The target is a winged helix-turn-helix domain-containing protein from Eubacteriales, or possibly one domain of it. The binding site spans helical, strand and loop residues, and the starting binder was a 66-residue helical minibinder. All structures and outcomes here are computed predictions, untested by experiment.

Target sequence: MNKVEVKAYLDNVEVLLTAGEYKLLLSLMENKNRAMTRTKLLEMLWDVDGNFVNDNTLTVTIKRLREKLKNPPCIKTLRGIGYRMEDS

Starting binder: SNPDEYDPTERDVRDVIDYLREMARKGKKKEALEEFENILEDMKESGVDPKLIEMIKRGKEEVAAQ

Computed backbone of the complex, before any changes:
Amino acid sequence: MNKVEVKAYLDNVEVLLTAGEYKLLLSLMENKNRAMTRTKLLEMLWDVDGNFVNDNTLTVTIKRLREKLKNPPCIKTLRGIGYRMEDS
Amino acid sequence: SNPDEYDPTERDVRDVIDYLREMARKGKKKEALEEFENILEDMKESGVDPKLIEMIKRGKEEVAAQ
């Protein structure tokens, strides 16, 4: 089984993200300022590796992404809906 | 209590309705209606502004009537 890790930068410091974390970040960035339902995010993530991603996995992936990016204020949880990334 | 959690705006709600309407148009009407109901349940449990809940309800009714 191949494991894919990708690189991202936070304040010019490299951060290693799993493929799922990276795709989640890109999905939020590509849809900045628009609410993303959990279902929409799950559908987008499924296309990355062909691996199943469920609701619980999405919650954990968001948590880990936030932690790795040092809890950025731009990633918001929207009660009853999902998530939104805002302009900094 | 959770610093990362926010109330959705009216724009957030319109974006969701537009997404689910398009899902239904593409032949996934049952799935869209199920997602409308899940969101309504979650919004009610979270104490979201009743105006926003009403917007979602109307969106669901419009899709159901298609």

In the starting model, the binder's N-terminal loop paired its backbone with target Thr77 and Arg79. Its first helix reached target Leu78, Arg84 and Lys40, while its second lay against target Thr39 and Gly80. Each design was compared with the parent, the best sequence up to that point.

The first design, D4G/E31F, outperformed the starting binder in silico and became the parent. Binder Gly4 kept its backbone pairing with target Thr77 and replaced packing on target Arg66 with a backbone hydrogen bond. On the second helix, Phe31 packed on target Thr39, where glutamate had made no steady contact. Binder Asp15 also gained a hydrogen bond to the target's Ala35 backbone. Either substitution could have been responsible.

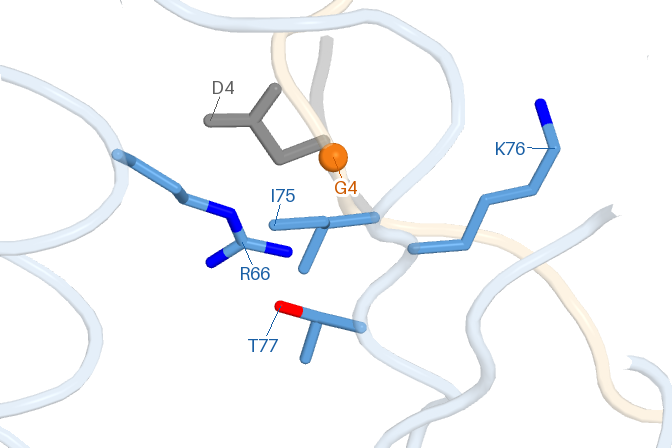
D4G near target Arg66 and Thr77, with the old side chain gray, the new one orange and target residues blue. Here and below, any dashes link polar atoms that lie close in one sampled model; the text counts only contacts that most of the models share.

D7L/E35I was predicted to be severely damaging, and the binder could not be placed reliably. In the parent, binder Asp7 formed a salt bridge with target Arg79, and binder Glu35 hydrogen-bonded to target Thr39. Hydrocarbon side chains can supply neither interaction.

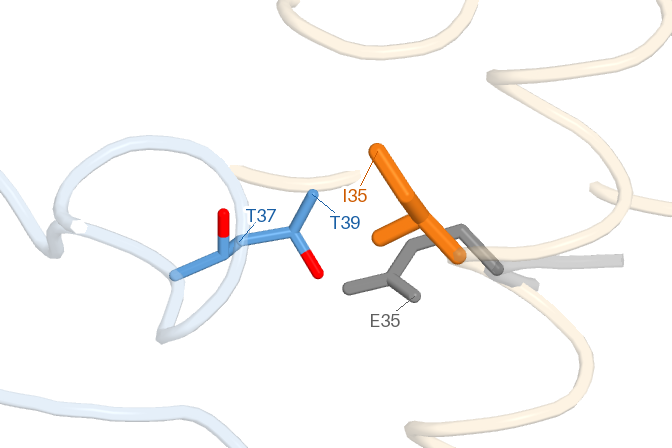
E35I beside target Thr37 and Thr39.

K28R/I39A/G47L was inferior by the score, although binder Arg28, in a loop, gained a salt bridge to target Glu43. Leu47 remained peripheral, Ala39 no longer grazed target Thr37 and Ile81, and binder Met43 lost its packing on target Gly80. Looser packing along the second helix may have outweighed the new bridge.

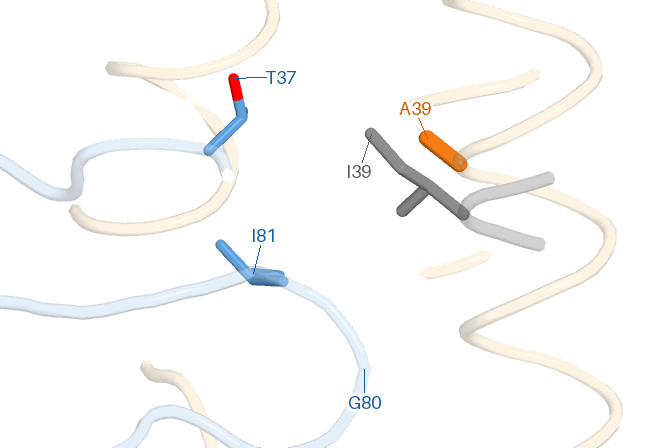
I39A with target Thr37, Gly80 and Ile81.

E5K/P8I brought a large predicted loss and left the binding mode uncertain. Binder Glu5 had rested on target Thr77 and Arg79, and Pro8 on target Ile81. Lysine could be repelled by the arginine, while removing proline may loosen the loop.

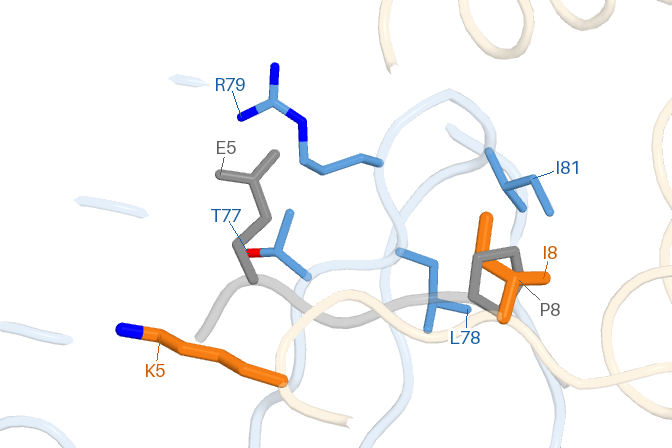
E5K and P8I near target Thr77, Arg79 and Ile81.

E5R/K28L was predicted to weaken binding greatly. Binder Arg5 still packed on target Thr77 and Arg79, but set like charges together. Leu28 gave up lysine's faint contact with target Glu43, and binder Asp15 lost its hydrogen bond. Both substitutions plausibly worsened the charge match.

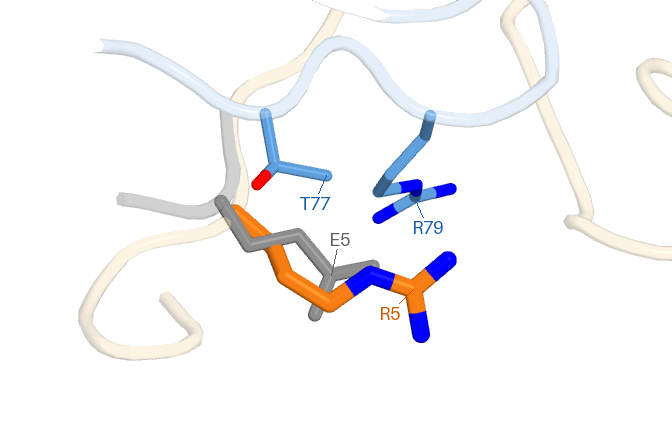
E5R against target Thr77 and Arg79.

Y6N/D12N/D15A underperformed badly in silico, yielding no dependable arrangement. Binder Tyr6 had packed on and hydrogen-bonded to target Lys76. On the first helix, Asp12 had formed a salt bridge with target Arg84, and Asp15 had bonded to the target's Ala35 backbone. Removing the ring and both charges together obscured which mattered most.

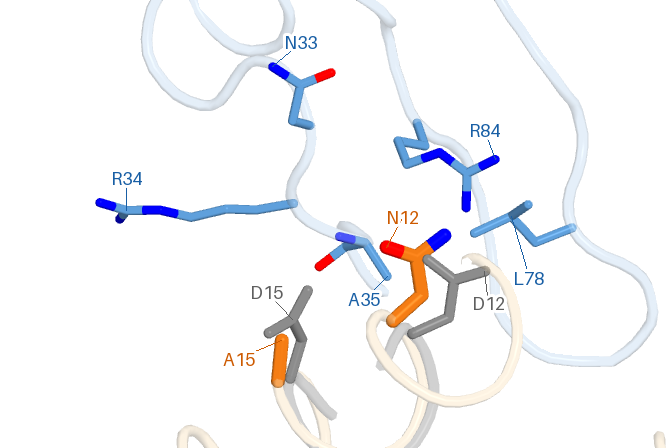
D12N and D15A, overlaid on the parent's pose, near target Ala35, Leu78 and Arg84.

D7N/K28R was predicted to be advantageous and became the parent. Binder Asn7 exchanged the salt bridge with target Arg79 for a hydrogen bond, so a charge there appeared dispensable. Arg28 again formed a salt bridge with target Glu43, which lysine had only brushed. That bridge may have helped, but neither substitution was tested alone.

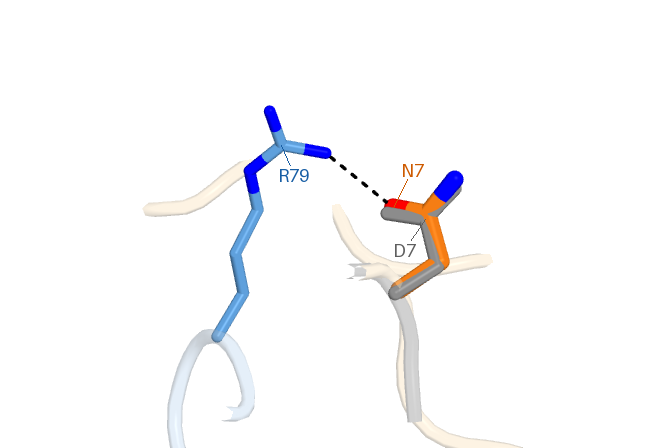
D7N next to target Arg79.

Y19L/E35Y/I39P was far inferior by the score, and the binder shifted. Its Leu19 touched target Arg34 and Met36 as well as tyrosine's partner, Lys40. Binder Tyr35 packed on target Thr39 without glutamate's hydrogen bond, and Val48 left target Arg79. Proline at 39 probably strained the second helix, since it cannot donate a backbone hydrogen bond.

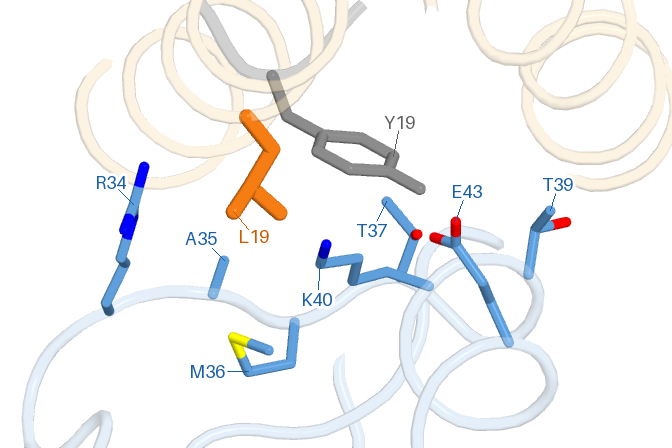
Y19L among target Arg34, Met36 and Lys40.

A large predicted loss followed N7T/D12S, with the binder docking differently. Its Thr7 held no steady contact in place of the bond to target Arg79. Ser12 lay by target Lys23, Met44 and Trp46, whereas aspartate had engaged target Ala35, Leu78 and Arg84. These polar links may have helped fix the original orientation.

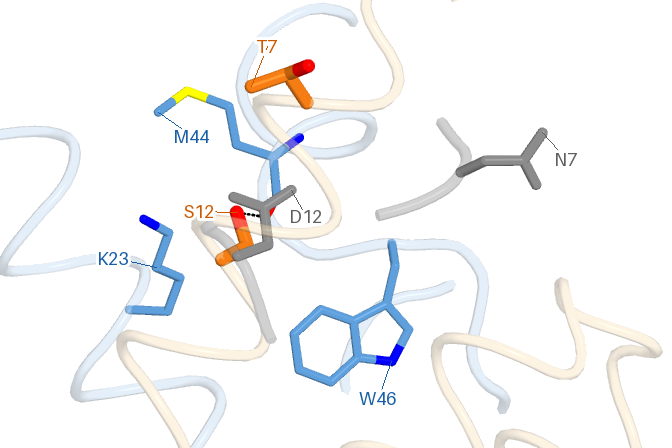
N7T and D12S, with the parent overlaid on the new pose, and target Lys23, Met44 and Trp46.

V16I/Y19F/R28K was predicted to be highly damaging, with no trustworthy placement. Binder Val16 had packed on target Thr37 and Ile81, Tyr19 on target Lys40, and Arg28 had paired with target Glu43. Isoleucine might crowd its neighbors and lysine might lose the bridge, but the contacts do not explain so large an effect from conservative substitutions.

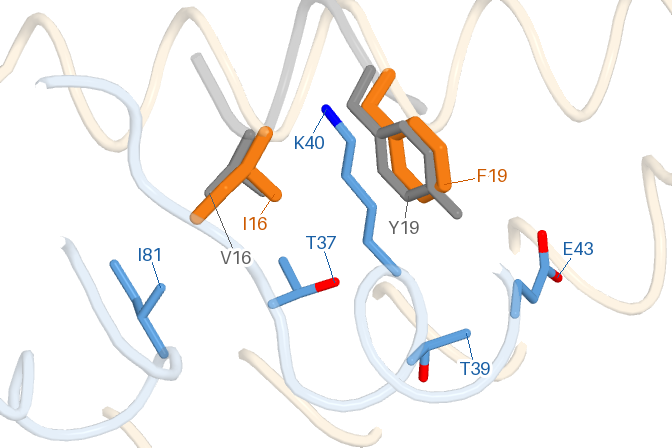
V16I and Y19F near target Thr37, Lys40 and Ile81.

Y6D/M43N underperformed in silico. Binder Asp6 kept the backbone pairing and replaced ring packing on target Lys76 with a salt bridge, but approached the like-charged target Glu86. Asn43 added a hydrogen bond to the backbone of target Gly80, while binder Val16 and Asp42 lost packing on target Ile81 and Gly80, respectively. The polar gains apparently did not compensate.

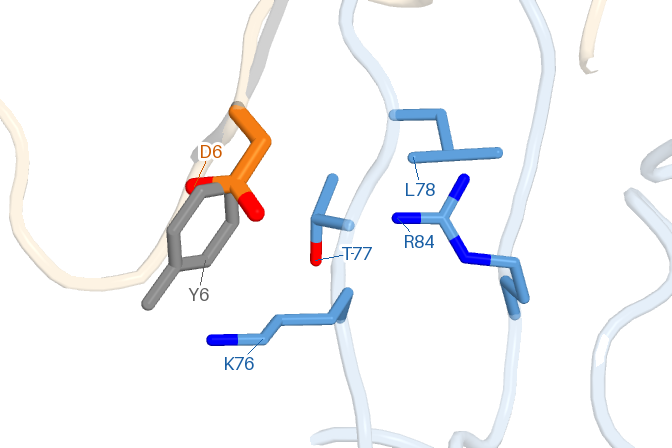
Y6D with target Lys76, Thr77 and Arg84.

N7S/D12H was predicted to weaken binding sharply, leaving the complex poorly defined. Serine may be too short to replace binder Asn7's bond to target Arg79, and histidine lacks the negative charge that paired Asp12 with target Arg84.

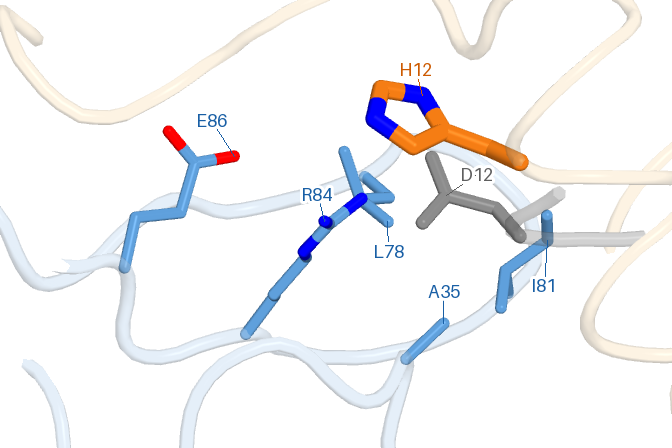
D12H near target Ala35, Leu78 and Arg84.

R11Q/D12E also produced a large predicted loss and no reliable docking. Binder Arg11 had only skimmed target Asn33, which casts suspicion on position 12. Glutamate preserves the charge but is longer, so it may not fit between target Ala35 and Leu78 while pairing with Arg84.

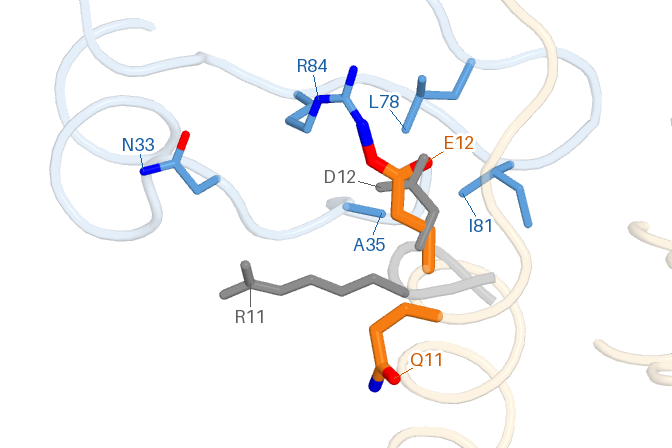
R11Q and D12E beside target Asn33, Leu78 and Arg84.

Y6Q/R11H/M23K was predicted to be tolerated, scoring about level with the parent, which was retained. Binder Gln6 preserved the backbone pairing and packed on target Lys76 and Leu78, suggesting that a ring was not essential. His11 stayed marginal, like the arginine before it. On the first helix, Lys23 turned methionine's faint contact with target Glu43 into a salt bridge, without net benefit.

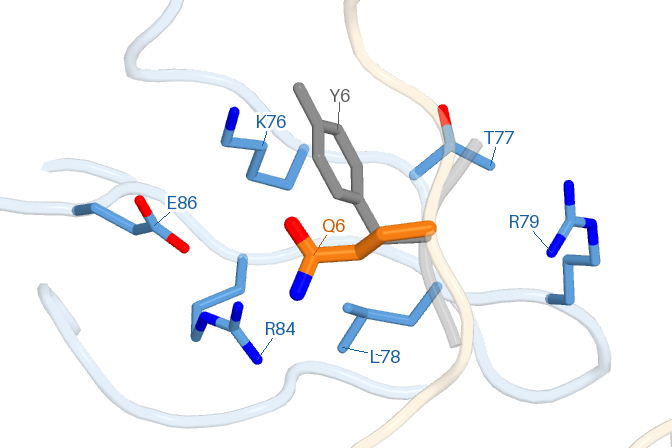
Y6Q alongside target Lys76 and Leu78.

Y6W/D12E/E35R scored far below the parent, and its position on the target was unresolved. Tryptophan added bulk where binder Tyr6 had met target Lys76, and glutamate again lengthened the partner of target Arg84. Arginine replaced the carboxylate bonded to target Thr39. Any of these could have disrupted the fit.

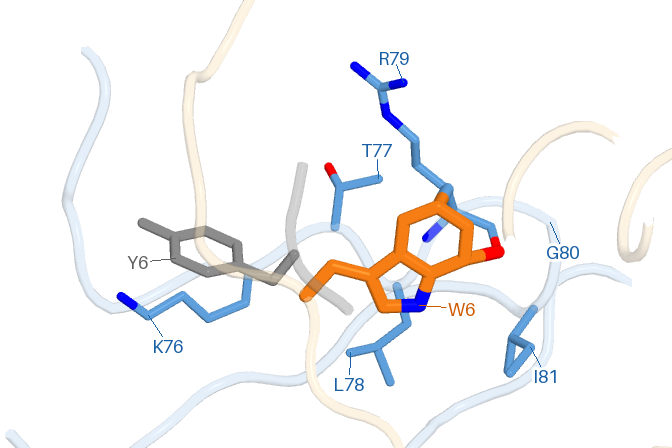
Y6W near target Lys76, Thr77 and Arg79.

N2P/Y19W/S46A was superior by the score and became the parent. Binder Pro2, like asparagine, made no steady target contact. Trp19 kept the packing on target Lys40, offering a broader ring to lysine's hydrocarbon chain. At the end of the second helix, Ala46 packed on target Arg79, which serine had merely grazed. Binder Pro8 gained contact with that arginine as Val48 lost it, and Phe31 reached target Glu43. Better packing is a plausible explanation, though no substitution was isolated.

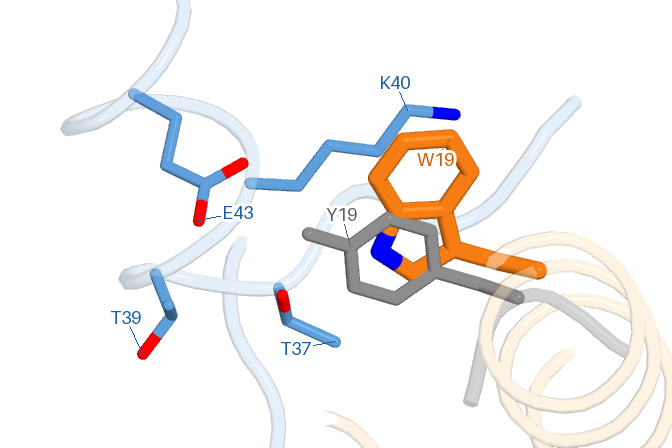
Y19W with target Thr39, Lys40 and Glu43.

E5R/Y6F/E35D was predicted to weaken binding. Binder Phe6 retained tyrosine's contacts, and Asp35 still hydrogen-bonded to target Thr39. Arg5 kept its packing on target Thr77 but forfeited the salt bridge that Glu5 made with target Arg79 in this parent, making charge reversal the likeliest cause.

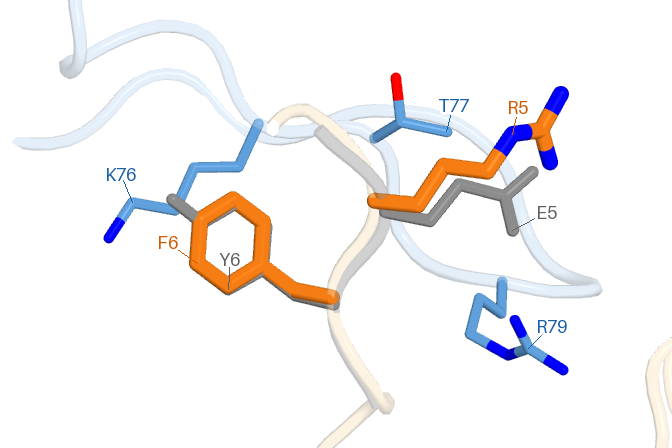
E5R and Y6F near target Lys76, Thr77 and Arg79.

W19R/R28N/I39L underperformed heavily in silico. Binder Arg19 abandoned the packing on target Lys40 and bonded to the target's Ala35 backbone, while binder Asp15 lost its contacts with target Arg34 and Ala35. Asn28 could not replace the salt bridge to target Glu43. Leu39 gained packing on target Ile81, apparently too little to offset these losses.

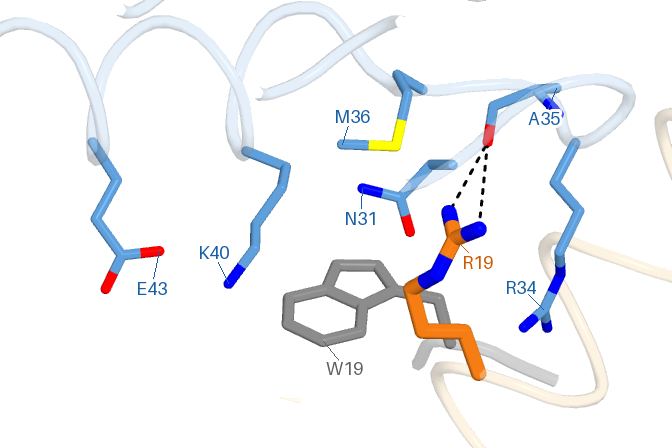
W19R among target Arg34, Ala35 and Lys40.

Y6E/G59A was essentially neutral by the score, and the parent was kept. Binder Glu6 maintained the backbone pairing, packed on target Lys76 and Leu78, and formed a salt bridge with target Arg84. Repulsion from nearby target Glu86 may have cancelled the benefit. Position 59, on the third helix, had no steady target contact before or after.

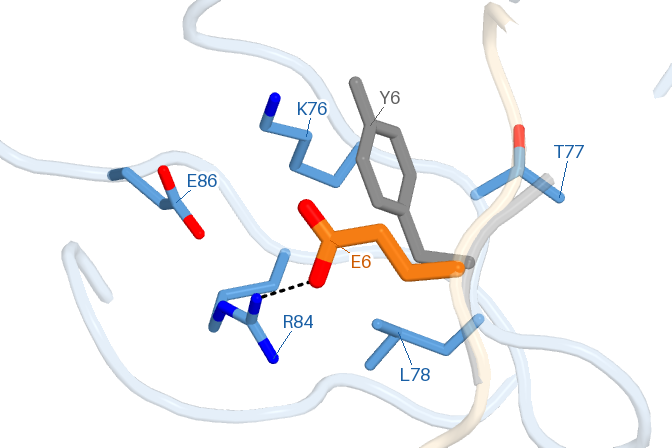
Y6E with target Lys76, Leu78, Arg84 and Glu86.

The best design overall carried N2P/D4G/D7N/Y19W/K28R/E31F/S46A. It was predicted to bind far more strongly than the starting binder, with a confidently modelled interface.

Final binder: SPPGEYNPTERDVRDVIDWLREMARKGRKKFALEEFENILEDMKEAGVDPKLIEMIKRGKEEVAAQ

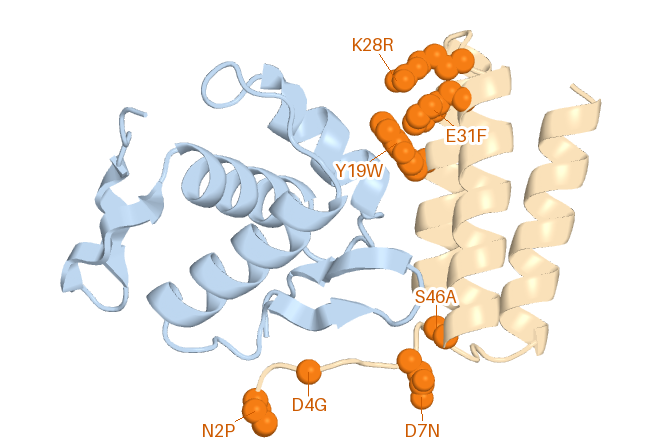
The whole final complex, with the target pale blue, the binder pale orange and side chains that differ from the start as orange spheres.

Although substitutions were always tested in groups, the predictions favor a binder whose N-terminal loop pairs its backbone with target Thr77 and Arg79. They favor glycine at binder position 4, glutamate at 5, a hydrogen-bonding asparagine at 7 and proline at 8. Position 6 accommodated tyrosine, glutamine or glutamate, all long enough to pack on target Lys76.

On the first helix, they favor Asp12 for target Arg84, Asp15 for the target's Ala35 backbone, compact Val16 on target Thr37 and a broad ring at 19 on target Lys40. Further along, they favor binder Arg28 for target Glu43, Phe31 and a carboxylate at 35 for target Thr39, Asp42 and Met43 over target Gly80, and small Ala46 against target Arg79.

The predictions argue against a positive charge at binder position 5, any replacement of Asp12, proline within the second helix, and trading existing packing for new polar contacts.